User: The target is Transcription regulator PadR N-terminal domain-containing protein.

Target sequence: MDTEPHLKKFQKELAAGTVSLVLLAVLARSDEPLYGYQIAKRLEQTGDPLLGGRQSALYPVLRNLSAAGLAESHVEPSVAGPPRRYYRITALGRAVLDAWLATWNTTRDTVDSVLKGLPK

Starting minibinder: HPPNPAGLAKLDKIEATGNAAFKQLYNELERIKATGIYPEEIEKLIDELIEAYDEFEAIINKKKALLQ

In silico complex, binder last:
């Protein structure tokens, strides 16, 4: 009886379907642009293991958000090393996030309705 | 844990060496980018370098926290 492969697959699918929502929300809640390390720290502080502590998993998602115009970035010099790339949400990103939240709320309610009859 | 000043000093030296190495690589990639040769590949390498540096910084900070 080995449930672990099925659990890992489920967790991966949930992460893939939600990571853009969560990342865009992290940017929207911030008053300041954030670079990769800061974004990863914000995700850890929410207690959400979405990226499993792998900071490198952020960057493909950030690139996709930027390519879609939902986030934008700029490069700032660093004193000691190469520059840092900072990300922030765009006006389009805020509008899309609102629509995604409505979809999420509908999805959450549908799933919870089906799951409600299961034993705890 | 008690503080470990010898370990922190070694991490400071590693950090400084890494910062300089990443900065030199960044400067070299910017010089190549200015030539206009393979612009998409050079831009991708610059992005990957910036991402790798973010990860290096995270590793260093995590290890320093363990020694303080």

Expert: All structures and changes in binding described here are computed predictions, not measurements.

User: The binder's E57 hydrogen-bonds to and rests against target Y35, and forms a salt bridge with target R84. What does E57Q do?

Expert: Predicted affinity is about the same, so the starting design remains the running best. Q57 only grazes target R84, while binder I50 gains contact with target P83, which may offset the loss.

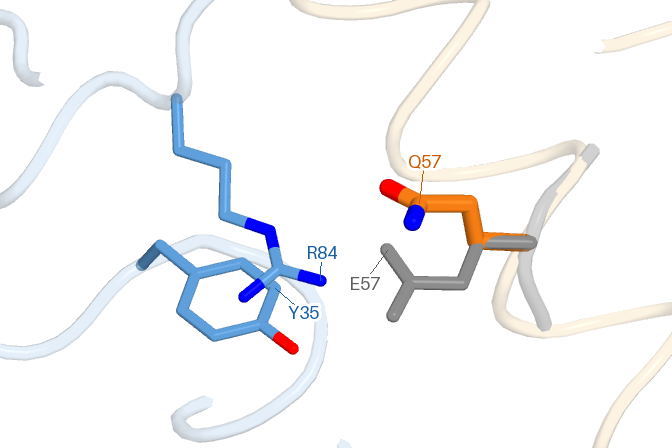
E57Q beside target Y35 and R84, with the old side chain gray, the new one orange and target residues blue. The close-ups each come from a single predicted structure, whose polar contacts are dashed; the text follows the consensus of the predictions, so the two can differ.

User: What about E51A? E51 lies against target Y59 and pairs with target R63.

Expert: This candidate underperforms in silico and is dropped. A51 still touches Y59 but carries no charge, so the lost salt bridge is the likely cost.

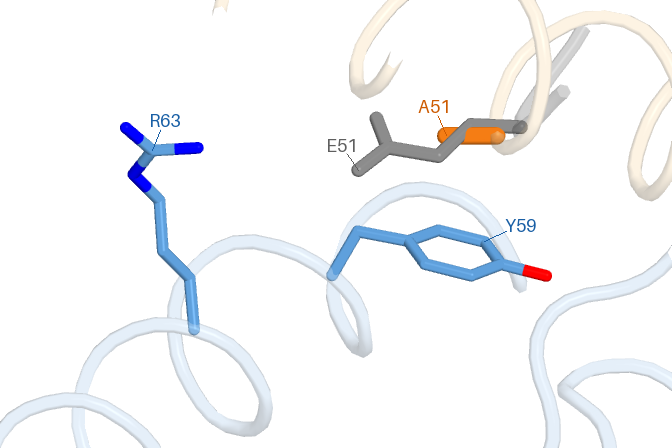
E51A with target Y59 and R63.

User: Binder Y26 sits against target P82 and P83. How does Y26M fare?

Expert: Predicted affinity is lower, so Y26 stays. Methionine touches both prolines, and binder D54 and N61 even gain hydrogen bonds. A flat aromatic ring probably suits the proline rings better than a flexible chain does.

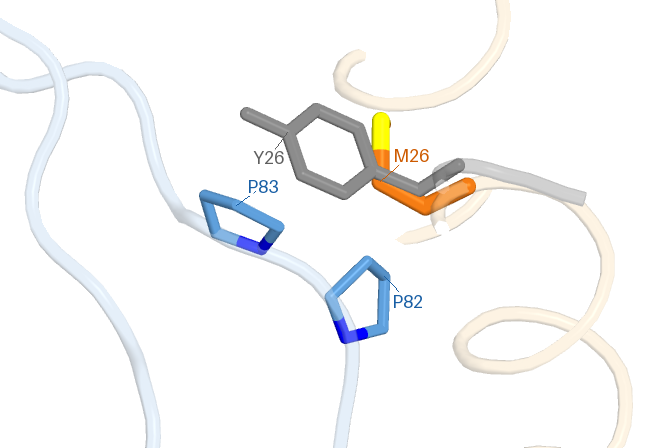
Y26M with target P82 and P83.

User: And E55L, where the binder's glutamate contacts target S56?

Expert: It outperforms in silico and becomes the running best. L55 reaches target Q55, S56 and Y59. Leucine plausibly covers this patch, including the tyrosine ring, without the cost of burying a charge.

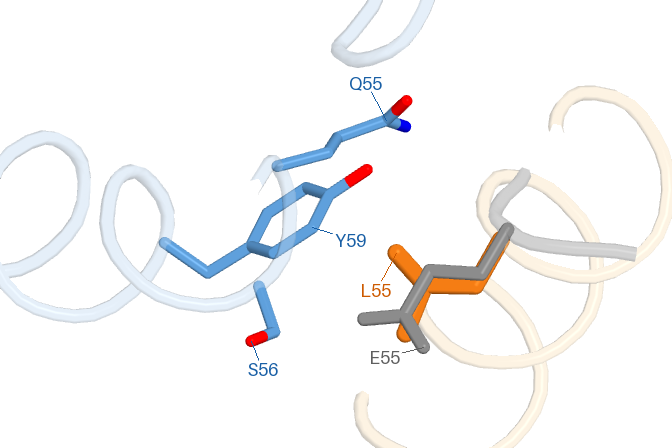
E55L with target Q55, S56 and Y59.

User: One turn along the binder's second helix, A58 touches target Y37. What comes of A58K?

Expert: The candidate is level by the score and is not kept. Lysine retains Y37, reaches target Q55 and hydrogen-bonds to the backbone of target G53. Restraining a long, charged side chain may cancel those gains.

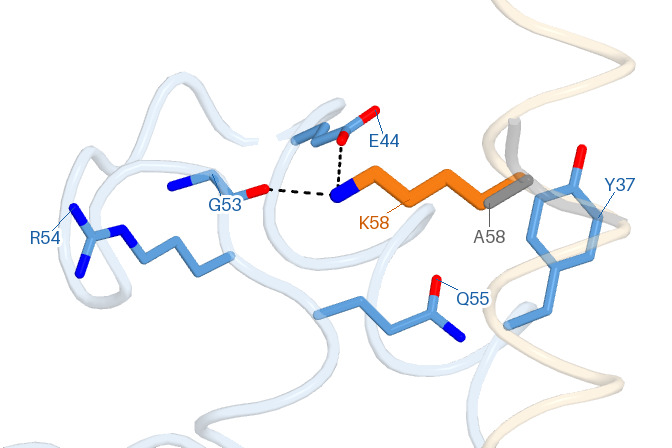
A58K with target Y37, E44, G53, R54 and Q55.

User: Binder K23 contacts target G81, and binder N61 hydrogen-bonds to target Y37. What about K23S with N61S?

Expert: Predicted affinity hardly moves, and the running best stands. S23 only brushes the target's A80 to P82 loop, and S61 has no lasting contact. Elsewhere, binder D54 and K62 gain polar contacts while I50 and E57 lose some of their contacts, so the changes may balance.

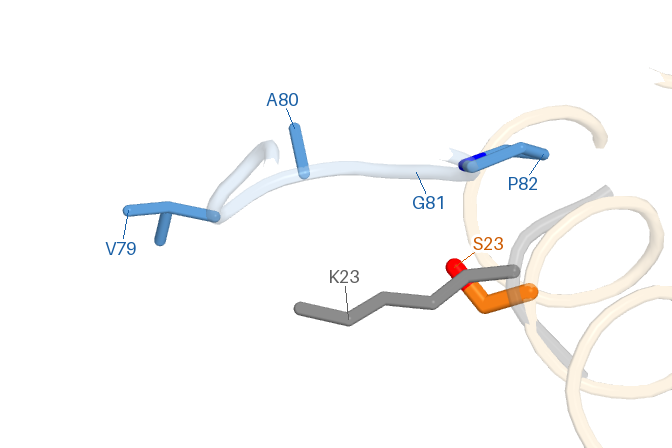
K23S with target V79, A80, G81 and P82.

User: In the running best, I50 leans on target R84. What does I50M do?

Expert: Predicted affinity is higher, and the substitution is carried forward. M50 lies against target V75 and P83 instead. Its longer, unbranched side chain seems better able to reach that nonpolar surface.

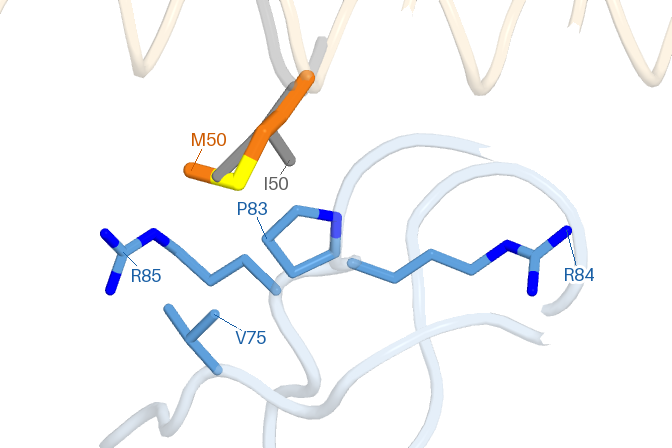
I50M with target V75, P83, R84 and R85.

User: How about K23W, in the first helix, where the lysine touches target G81?

Expert: It is inferior by the score, so K23 stays. Tryptophan contacts target G81 and P82, which does not explain the drop, though its bulk may fit this loop poorly.

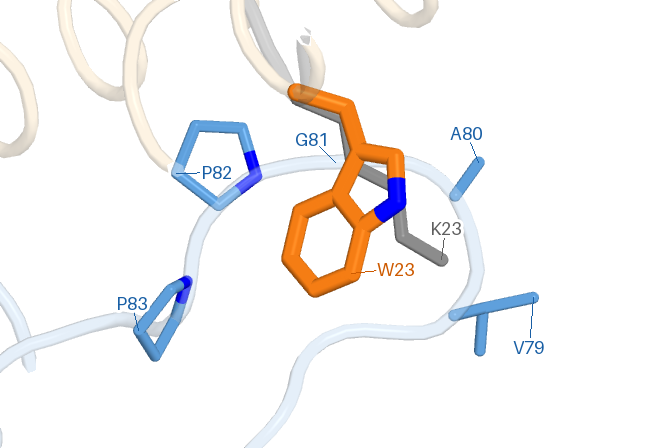
K23W beside the target loop from V79 to P83.

User: Binder Y53 rests on target G81 and P82. What happens with Y53F?

Expert: The two tie in silico, leaving the running best unchanged. Phenylalanine keeps both contacts, and binder K62 gains a salt bridge to target E44. The hydroxyl appears dispensable.

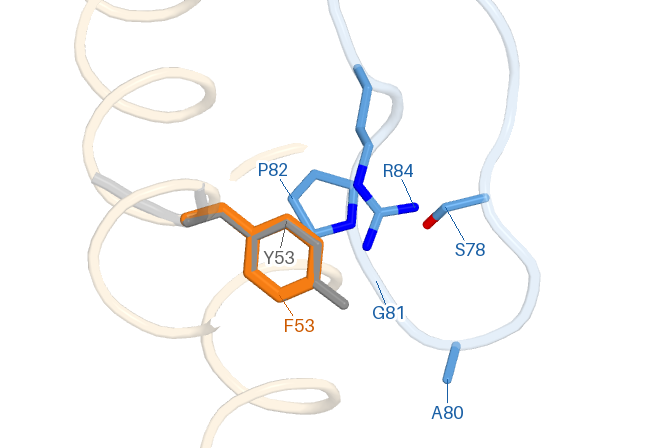
Y53F with target S78, A80, G81, P82 and R84.

User: And Y53H together with A58L? The old residues touch target G81 and P82, and target Y37, respectively.

Expert: This candidate is superior by the score, and both substitutions enter the running best. H53 keeps only P82, while L58 spans target Y37, A40 and Q55. Binder D54 gains target G36 and binder K62 pairs with target E44, though binder N61 loses its hydrogen bond. Leucine's broader nonpolar packing is a plausible reason, but neither substitution is tested alone.

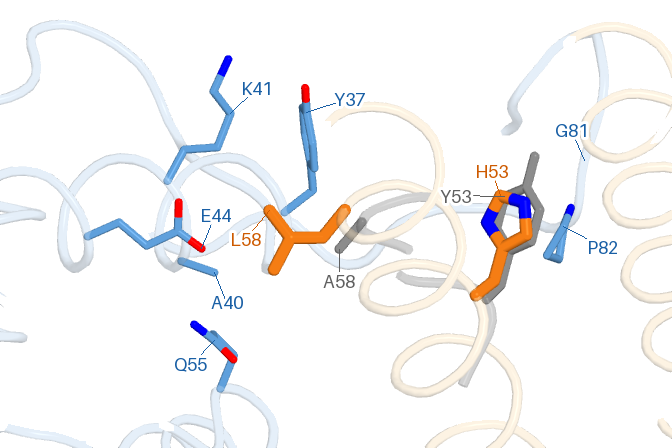
Y53H and A58L with target residues including Y37, A40, Q55 and P82.

User: Binder D47 forms a salt bridge with target R85. What does D47E change?

Expert: Little in predicted affinity, so D47 remains. Glutamate keeps the bridge and also lies along R85, while binder K23 gains a hydrogen bond to the backbone of target S78. Charge seems to matter more than length here.

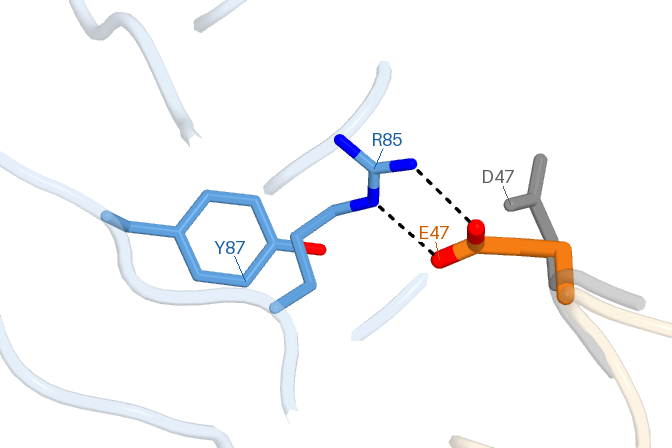
D47E with target R85 and Y87.

User: What of P39A? That binder proline has no stable contact with the target.

Expert: It matches the running best in silico and is not adopted. Alanine makes no steady contact either, and a new one between binder L58 and target K41 brings no evident benefit.

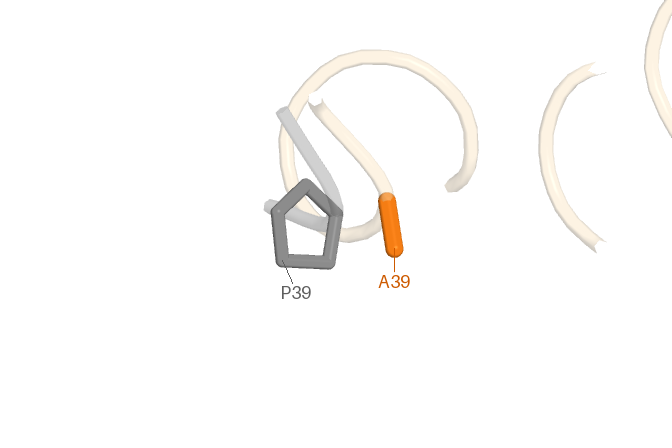
P39A, with no target residue near enough to draw.

User: Binder K63 also lacks a steady partner on the target. How does K63G do?

Expert: It is equivalent by the score, so K63 stays. G63 has no partner either, although binder L49 and M50 pick up target P82 and R84, respectively. Glycine can weaken a helix, but no net penalty shows.

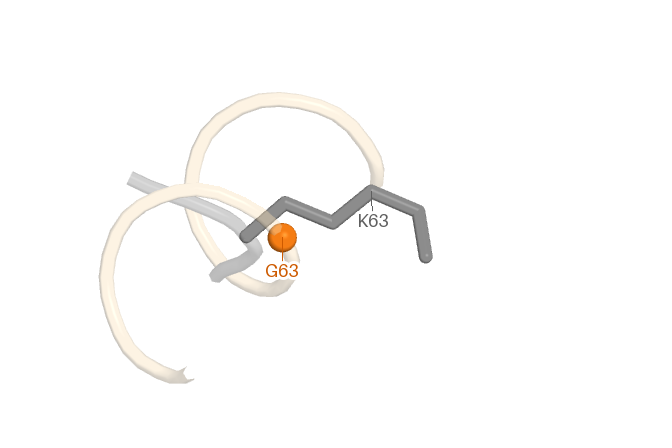
K63G, with no target residue within drawing range.

User: And A52S, at another binder position without lasting target contact?

Expert: Predicted affinity is essentially unchanged, as is the running best. Serine likewise stays off the target, which may explain the tie, despite added contacts from binder D54 and L58 to target Y37 and K41.

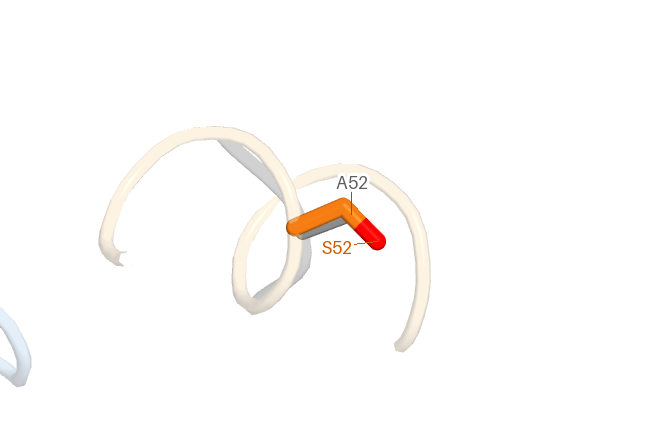
A52S, with no target residue close enough to show.

User: Binder F22 touches target P82, and binder Y26 touches target P82 and P83. What about F22Y with Y26W?

Expert: The candidate underperforms by a wide margin in silico and is discarded. The complex cannot be modelled reliably, so its contacts are unknown. Larger rings may crowd the prolines, but the blame cannot be assigned to either substitution.

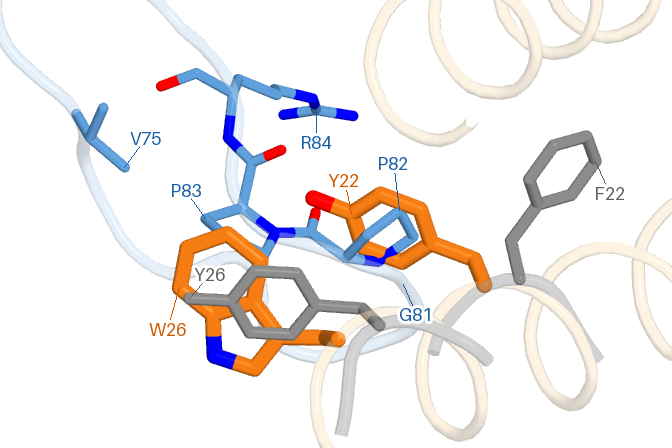
F22Y and Y26W laid onto the earlier design's pose, with target V75, G81, P82, P83 and R84.

User: What happens with H53V plus L58I? H53 contacts target P82, and L58 contacts target Y37, A40 and Q55.

Expert: Predicted affinity is lower, so neither is kept. V53 holds P82, while I58 retains Y37 and Q55 but loses A40. The first helix's contacts also shift, with binder F22 leaving P82. These beta-branched residues may suit the helix less well, though their effects cannot be separated.

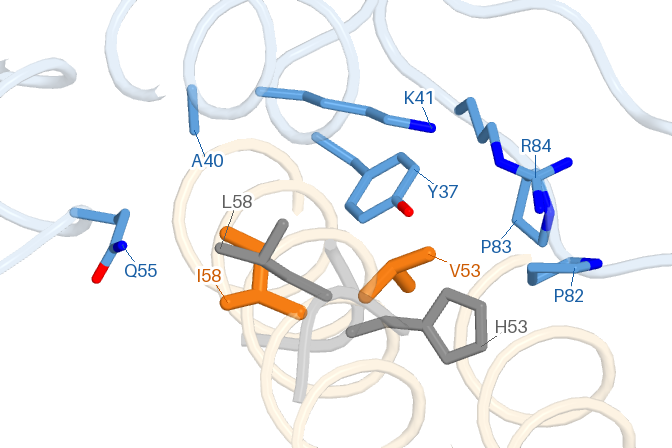
H53V and L58I with target residues including Y37, A40, Q55 and P82.

User: And H53Y with E57I? H53 sits on target P82, while E57 touches target Y35 and Y37, hydrogen-bonds to the former and pairs with target R84.

Expert: This candidate is far inferior by the score and is set aside. Y53 still meets P82, but I57 has no stable target contact. Losing the polar network is a likely cause. Since E57Q is tolerated in the starting design, polarity may matter more than charge, although restoring tyrosine could also contribute.

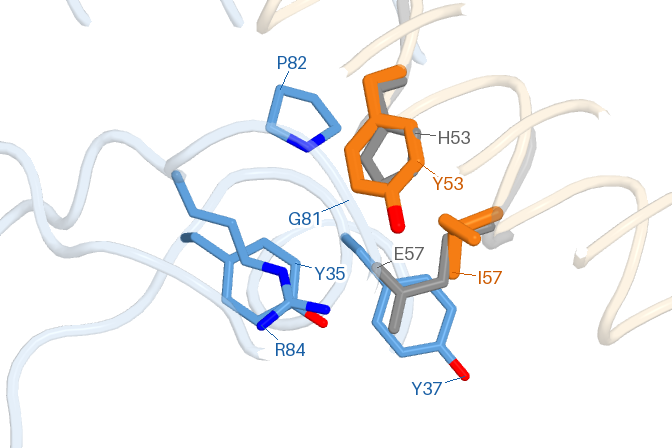
H53Y and E57I with target Y35, Y37, G81, P82 and R84.

User: How about Y26I with M50I? Y26 covers target P82 and P83, and M50 now touches target P83.

Expert: It underperforms in silico, and the running best holds. I26 keeps only P83, and I50 shifts back to target R84. Both may hurt, consistent with the single substitutions at these positions.

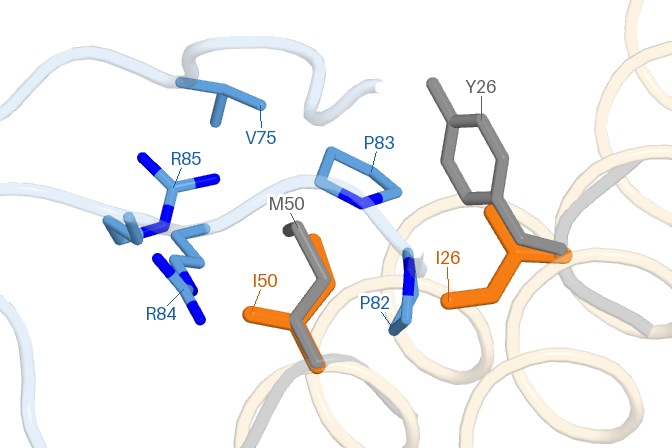
Y26I and M50I with target V75, P82, P83, R84 and R85.

User: Which design is best overall?

Expert: The one carrying I50M, Y53H, E55L and A58L. Its predicted affinity is far higher than the starting design's, and its interface is modelled with confidence.

Final sequence: HPPNPAGLAKLDKIEATGNAAFKQLYNELERIKATGIYPEEIEKLIDELMEAHDLFELIINKKKALLQ

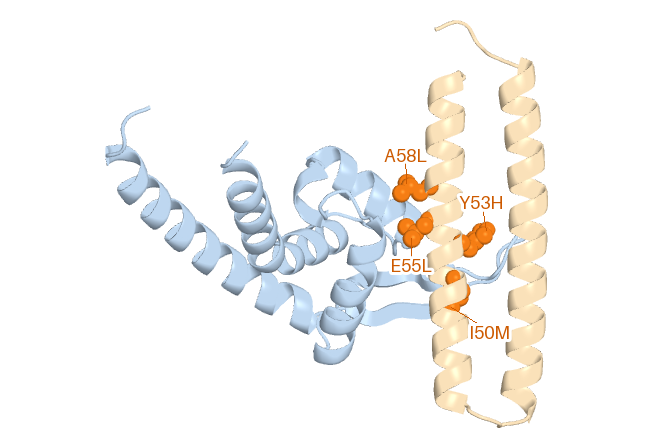
The final complex, with the target pale blue, the binder pale orange and side chains that differ from the start as orange spheres.

User: What does this target want from a binder?

Expert: The predictions favor nonpolar packing in two areas. Against the target's P82 and P83 loop, they favor aromatic F22 and Y26 and flexible M50 on the binder, with a ring at position 53. Against the target's helices, they favor binder L55 on target Y59 and, in combination with binder H53, L58 on target Y37 and A40.

Polar contacts complete the modelled interface. Binder position 47 takes either acid opposite target R85, and binder E51 pairs with target R63. Binder D54 hydrogen-bonds to target Y59, and binder position 57 appears to need a polar side chain near target Y35 and R84.

The predictions argue against replacing binder Y26, cutting E51 back to alanine or placing tryptophan at 23. The paired substitutions that put valine or isoleucine at 53, 57 or 58 also fare poorly, while those off the interface, at 39, 52 and 63, offer no predicted gain.